# Nanobody mutations against a PhnB-like protein

How does a nanobody grip a surface where methionines, prolines and aromatic rings lie among polar side chains and exposed backbone? Nonpolar groups need partners of the right shape, while polar groups that lose their water need hydrogen bonds in return. This is the problem posed by a site on a PhnB-like domain-containing protein from Sphingobacteriales.

Target sequence: MPKINAYINFNNTCREAMTFYQECFGGELSLTVVGESPMKDMFPAEHQNSILHADLTGGDFTLLATDLPGPNKVFSAGSIVLTLVCDTKAELERLFGKLSEGGNVTHPVMQFYAGSMGNVTDKFGVAWGVFSAEK

Starting nanobody: QVQLVESGGGLVQAGGSLRLSCAASGSIDLIVITGWYRQAPGKQRELVAAIYVNDDTHYGDFVKGRFTISRGNAKNTVYLQMNSLSVEDTAVYYCAAIVLPPTRPPELYWGQGTQVTVSS

In silico complex, binder last:
């Protein structure tokens, strides 16, 4: 069975964004920095702190990101929403609050017959949905 | 996996021009940067030029507008146009590529090199 992972292309905000996501929902963060790599000469001086590759992994998820331009990451469809499925409403409210800091809430957390959910575009431009089956 | 093959090297008179080609094969859709390095005898390998997949370019300081990196009509080929050559440009020129695999850190690949010799 294939696996689906998000691979996010940031415009020089990859370190900040991935560190923020680690703070929000945990995981092991690994960063490959341009200036610490054998390929640093290929980049101008202003990009030496850019991230060649970032990997945030937890037990049940993998989130990948880069600051590099690439054919596989050049386009954002604008219609993609990453959905966090939480075990509890308390976890949902905590994550939604954190993701909303400096961001734009597109749908506040609302209860419905199947649980609770909210939608937010965070301060790095990533669209999130946060859901729990708890009401 | 990426293989890089350089061509176009040779002997040229000072003041002359030469065009190098780098042909890539294998997982070329994963290449994010292609570039040229050079190494003269007894010297460290140094960047000549790089071209990003979005066609942005970066040049080593010694180039001073004399060389131009470009992408060919075929996606798998990158060129280095070298003008106003001098004896100091004599070196082995290497194609290099950065590949970004979906689940691993970027990888750097090298060609075998092509000799450029500039005579006075």

All structures and binding effects here are computed judgments of a modelled interface, not measurements. Residues are numbered sequentially along each chain, without an antibody scheme, and CDR1, CDR2 and CDR3 are the nanobody's variable loops. Mutations are always in the binder, and each candidate is built on and compared with the best design so far.

## A50S+P102I+L108I

Q: How is predicted binding affected by A50S+P102I+L108I?

A: Negatively, so the starting design stays. A50 in CDR2 rests against target M42, whereas the more polar serine finds no steady partner. Binder Y52 and H58 lose their hydrogen bonds to the target backbone at M42 and D41, though Y52 gains one to target H47. In CDR3, I102 remains peripheral and I108 settles against target M39. Disturbance around target M42 is a plausible cause, but no mutation is tested alone.

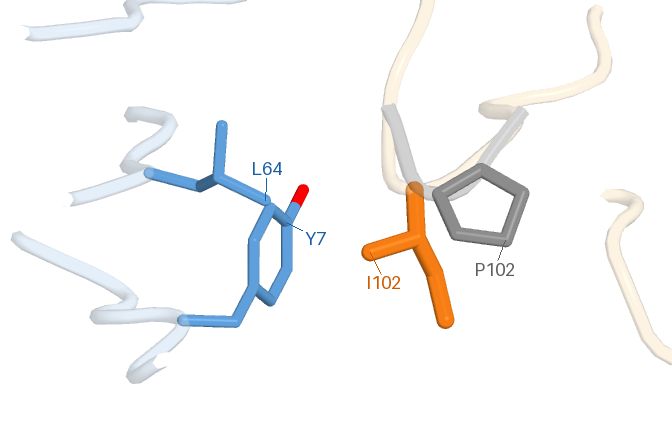
P102I near target Y7 and L64, with the old side chain gray, the new one orange and target residues blue. Throughout, dashed lines are the polar contacts of just the one model drawn; the text goes by what most predictions agree on, which may be fewer bonds.

## G35I+N54Y+T103A

Q: Hypothetically, would G35I+N54Y+T103A make this nanobody worse at binding or better?

A: Far worse, by prediction, and it is dropped. Beforehand, binder G35 grazes target M42, binder N54 lies against target P69, and binder T103 skims target H53. The candidate cannot be placed reliably on the target, so no new contacts explain the result. Replacing glycine with bulky isoleucine in CDR1 could cause crowding, but that is conjecture.

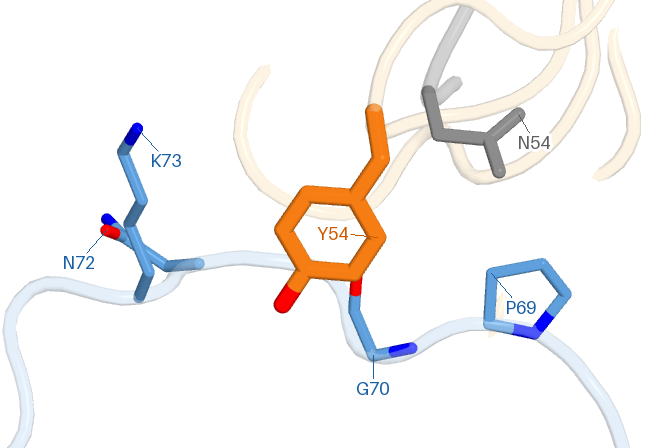
N54Y with target P69, G70, N72 and K73.

## Y52M

Q: What is the expected binding outcome of Y52M?

A: Probably unchanged binding, and tyrosine is retained. Y52 in CDR2 contacts target F43 and P69 and hydrogen-bonds to the backbone of target M42. Methionine keeps both nonpolar contacts without the bond, suggesting that packing matters more here than the hydroxyl.

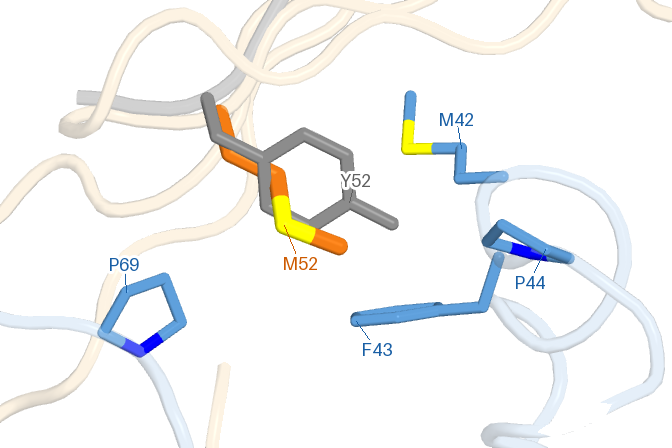
Y52M with target M42, F43, P44 and P69.

## V32R

Q: How would you describe the predicted impact of V32R on binding?

A: Positive, most likely, and V32R is carried forward. V32 in CDR1 only brushes the target's L68, P69 and G70. Arginine lies against L68 and hydrogen-bonds to the P69 backbone, while the backbone of binder N54 gains a bond to target N72. A long aliphatic stem tipped with hydrogen-bond donors appears to suit a loop offering both a leucine and backbone carbonyls.

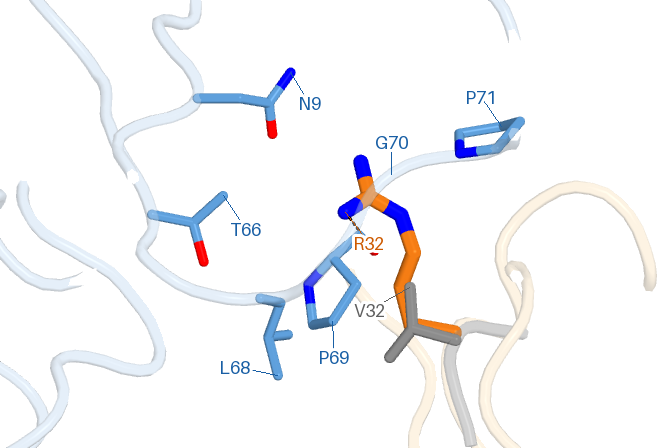
V32R with target N9, T66 and the loop from L68 to P71.

## R32L+Y52K+V53W

Q: Relative to the best design so far, is R32L+Y52K+V53W a tighter or a looser binder?

A: Much looser, as modelled, so it is set aside. Binder L32 loses the bond to target P69 and scarcely reaches target L68. Binder K52 brings a charge to a packing position and gives up target M42, F43 and P69. Binder W53 gains a bond to the P69 backbone, but its neighbor N54 loses its contacts. The combined losses probably outweigh that gain.

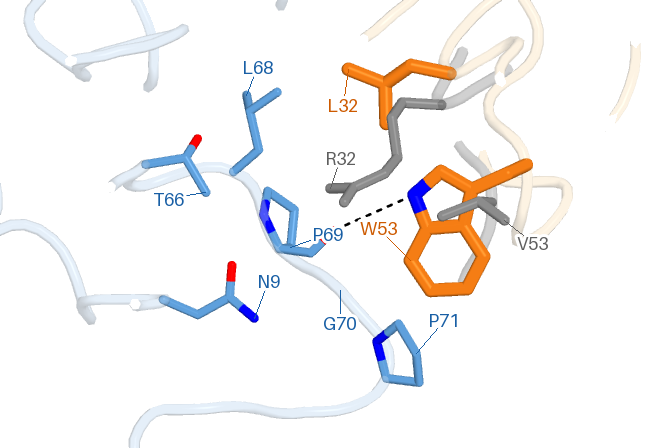
V53W and R32L with target L68, P69, G70 and P71.

## H58W+I98L+T103L

Q: Would H58W+I98L+T103L bind more weakly than the best design so far, or more strongly?

A: More weakly, the prediction says, and it is not kept. H58 in CDR2 hydrogen-bonds to the target backbone at D41 and F43 while contacting M42, F43 and P44. The larger tryptophan makes neither bond and meets only target P44 and H47. Binder L98 preserves isoleucine's contacts and L103 gains target L64, so H58W is the likeliest cause, although it is not isolated.

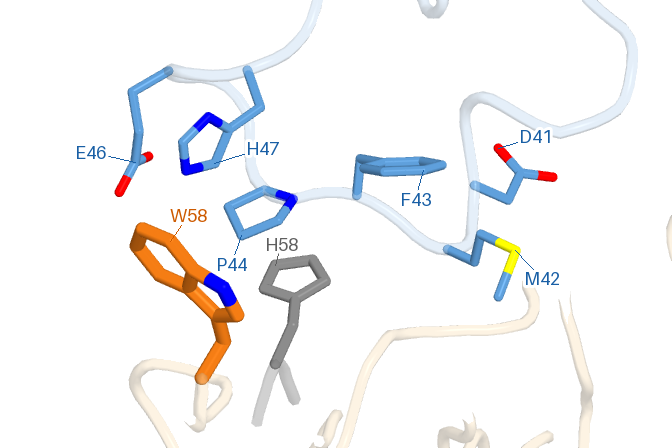
H58W with target D41, M42, F43, P44 and H47.

## Y52W+V53F+H58I

Q: How is predicted binding affected by Y52W+V53F+H58I?

A: Negatively, and these CDR2 mutations are discarded. Binder W52 and F53 keep the old contacts and add target P44 and P69, respectively. Binder I58 preserves histidine's packing, but its side chain cannot hydrogen-bond to the target backbone. Binder N54 and L100 also lose contacts. Extra nonpolar surface apparently fails to repay these losses.

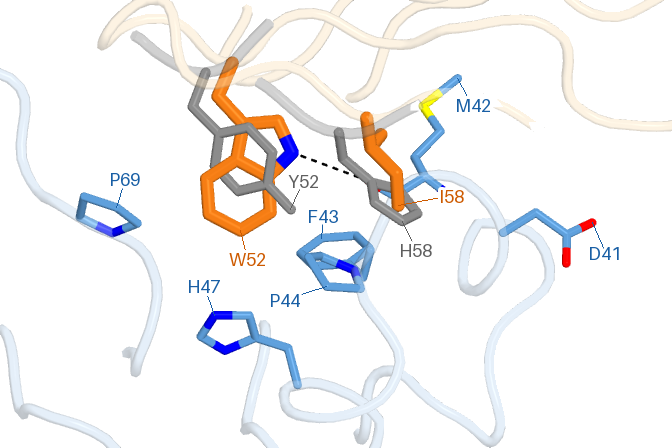
Y52W and H58I with target D41, M42, F43, P44 and P69.

## A96L

Q: Hypothetically, would A96L make binding worse or better?

A: Worse, by computation, so alanine stays. A96, at the base of CDR3, just reaches target M42. Leucine makes fuller contact, but binder H58 loses both bonds to the target backbone. The added bulk may nudge this target segment out of alignment with CDR2.

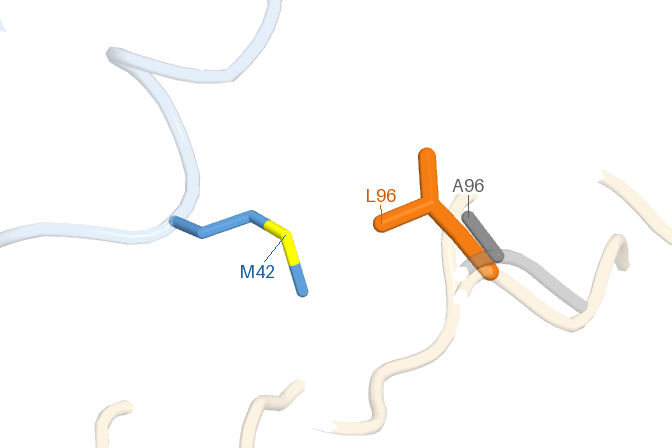
A96L beside target M42.

## R32N+P105H+L108I

Q: What is the expected binding outcome of R32N+P105H+L108I?

A: Probably greatly diminished binding, and the candidate is dropped. Binder N32 keeps arginine's contacts with target L68 and P69. In CDR3, H105 exchanges proline's contact with target H53 for packing and a hydrogen bond at target T32. Binder I108 holds target M39 but releases P38. These modest changes do not explain so large a decline.

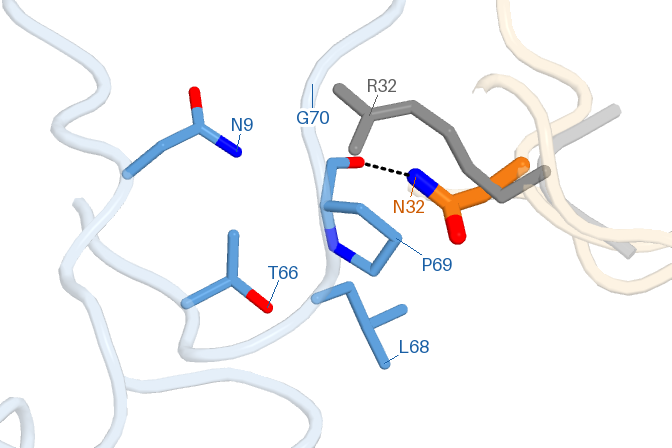
R32N with target N9, T66, L68, P69 and G70.

## A50L

Q: How would you describe the predicted impact of A50L on binding?

A: Negative, most likely, so A50 remains. Its methyl group fits against target M42, whereas leucine meets target P44 instead. The surroundings rearrange: some contacts form, but binder I33 loses target M42, and framework residues Y37 and L47 stop packing against target D41. Leucine seems too large for the space and shifts the pose.

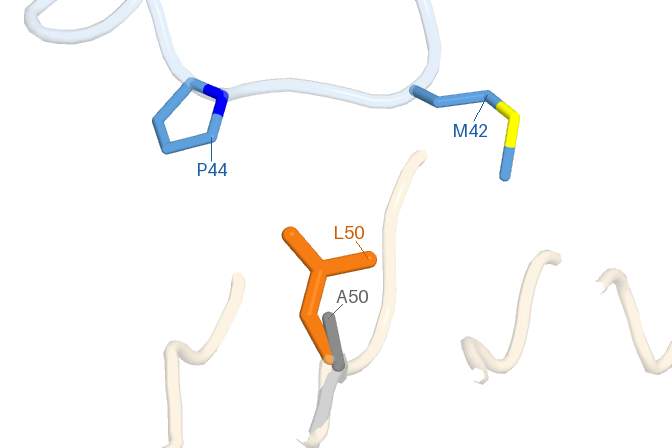
A50L with target M42 and P44, the old binder overlaid on the new pose.

## R32E+L100T+T103K

Q: Relative to the best design so far, is R32E+L100T+T103K a tighter or a looser binder?

A: Far looser in prediction, and it is not kept. Binder E32 still lies against target L68 but loses the P69 bond, as expected of a carboxylate that cannot donate to a backbone carbonyl. In CDR3, T100 gives up leucine's packing against target Y7 and T66, while K103 reaches target L64. Binder N54 also loses its bond to target N72. The charge reversal is a reasonable suspect, though its share is unknown.

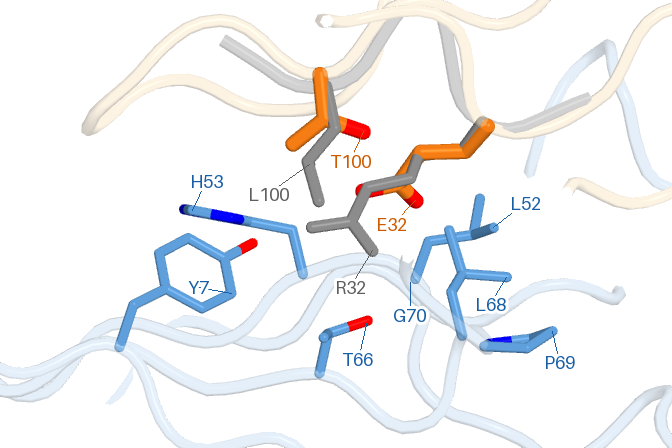
R32E and L100T with target Y7, T66, L68 and P69.

## R104L+P106D+L108F

Q: Would R104L+P106D+L108F bind more weakly than the best design so far, or more strongly?

A: Probably neither; predicted binding is roughly equal, and the mutations are not adopted. Binder position 104 stays peripheral. Binder D106 trades proline's nonpolar contacts with target M39 and L52 for a hydrogen bond to target T32. Binder F108 keeps target P38 and M39 and spreads onto S37 and L52. Gains and losses may cancel, even with binder H58 losing its bond to target F43.

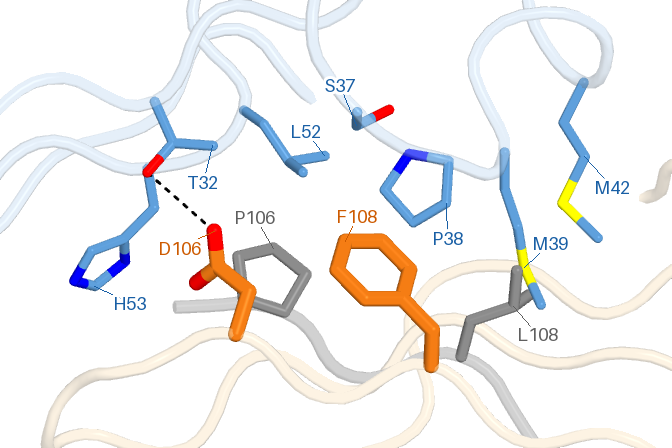
L108F and P106D with target T32, S37, P38, M39, L52 and H53.

## N54M

Q: How is predicted binding affected by N54M?

A: Negatively, so asparagine stays. N54 in CDR2 touches target P69 and bonds through its own backbone to target N72. Methionine loses both and contacts target G70 instead. Since the lost bond involves the binder's main chain, the longer side chain probably alters how the two loops meet.

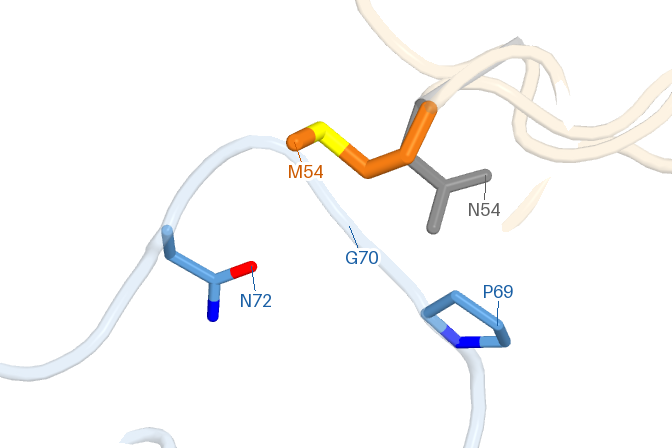
N54M with target P69, G70 and N72.

## R32K

Q: Hypothetically, would R32K make binding worse or better?

A: Worse, as modelled, and arginine is retained. Lysine preserves the positive charge and the contact with target L68, but loses the bond to the P69 backbone. Binder H58 also loses its bond to target F43, while CDR3 gains some packing. Charge alone seems insufficient, and arginine's broad guanidinium group may place a donor better.

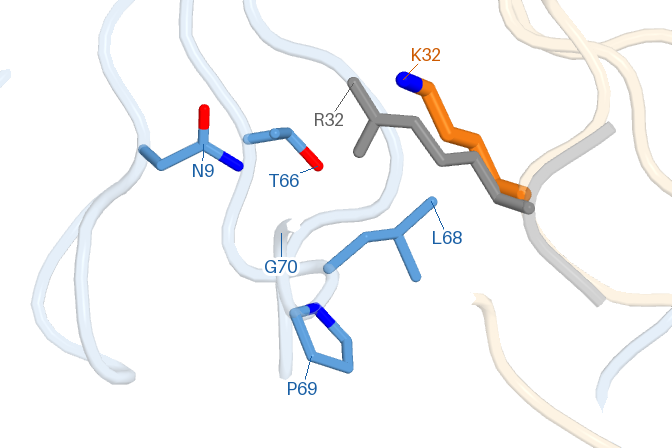
R32K with target N9, T66, L68, P69 and G70.

## Y52V+H58Y+I98S

Q: What is the expected binding outcome of Y52V+H58Y+I98S?

A: Probably severely diminished binding, so the candidate is discarded. All three original residues engage target M42 and F43, and binder I98 also covers target M39. No trustworthy arrangement of the new complex emerges. Shrinking two nonpolar partners while enlarging the histidine plausibly dismantles this patch, but no contacts can confirm it.

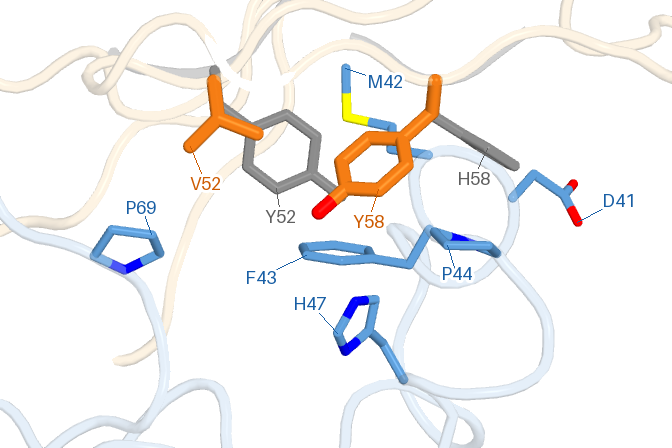
H58Y and Y52V with target D41, M42, F43, P44 and P69.

## I33M+R104H+P105R

Q: How would you describe the predicted impact of I33M+R104H+P105R on binding?

A: Negative, most likely, and nothing is carried forward. M33 in CDR1 keeps isoleucine's contacts with target M42 and F43, and binder H104 remains marginal. Binder R105 loses proline's contact with target H53 and finds no stable replacement. Target M42 gains interactions with binder Y37 and L108 but loses those with A50 and Y52. Either the missing proline or this rearrangement could be responsible.

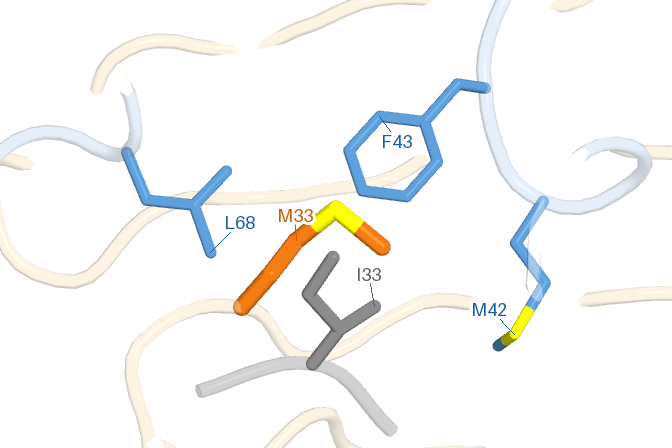
I33M with target M42, F43 and L68.

## A96T+L100S+P102Y

Q: Relative to the best design so far, is A96T+L100S+P102Y a tighter or a looser binder?

A: Tighter, by prediction, and all three CDR3 mutations are kept. Binder T96, like alanine, only grazes target M42, and S100 gives up leucine's packing against target Y7 and T66. Binder Y102 now rests against Y7, which proline hardly reached. The backbone of binder R104 gains a bond to target H53, and binder P105 adds target T32. Binder N54 loses its bond to target N72, and binder P106 leaves target H53. Aromatic packing and a reseated CDR3 may explain the gain, but no single mutation can be credited.

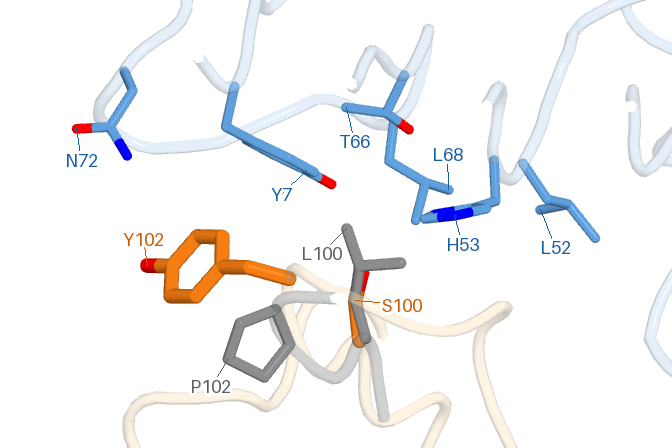
L100S and P102Y with target Y7, H53, T66 and L68.

## V32R+A96T+L100S+P102Y

The best design overall carries these four mutations and is predicted to bind far better than the start.

Final sequence: QVQLVESGGGLVQAGGSLRLSCAASGSIDLIRITGWYRQAPGKQRELVAAIYVNDDTHYGDFVKGRFTISRGNAKNTVYLQMNSLSVEDTAVYYCTAIVSPYTRPPELYWGQGTQVTVSS

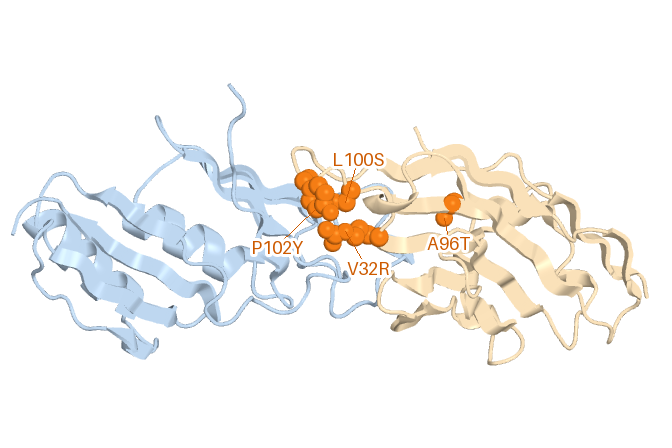
The final complex, with the target pale blue, the binder pale orange and side chains that differ from the start as orange spheres.

## What this target wants from a binder

The predictions favor a closely fitted, largely nonpolar cradle for target M39, M42 and F43, built from binder I33, Y37, L47, A50, Y52 and I98. Position 50 does best as a small alanine, while 52 accepts tyrosine or methionine. Binder H58 combines packing with hydrogen bonds to the target backbone, and every candidate replacing it fares worse, though always alongside other mutations.

At the target loop from L68 to P71, the predictions favor binder R32 and N54, with V53 supplying further packing. Arginine offers both nonpolar contact and a bond to the target backbone, at P69 initially and at L68 in the final design. In CDR3, the favored combination is T96, S100 and an aromatic Y102 against target Y7, with binder P105 and P106 covering target T32, H53, M39 and L52.

The predictions argue against leucine's bulk at binder positions 50 and 96, lysine at 32 and methionine at 54. They also discourage stripping several partners from target M42 and F43 at once, or adding nonpolar contact at the expense of both of H58's bonds to the target backbone.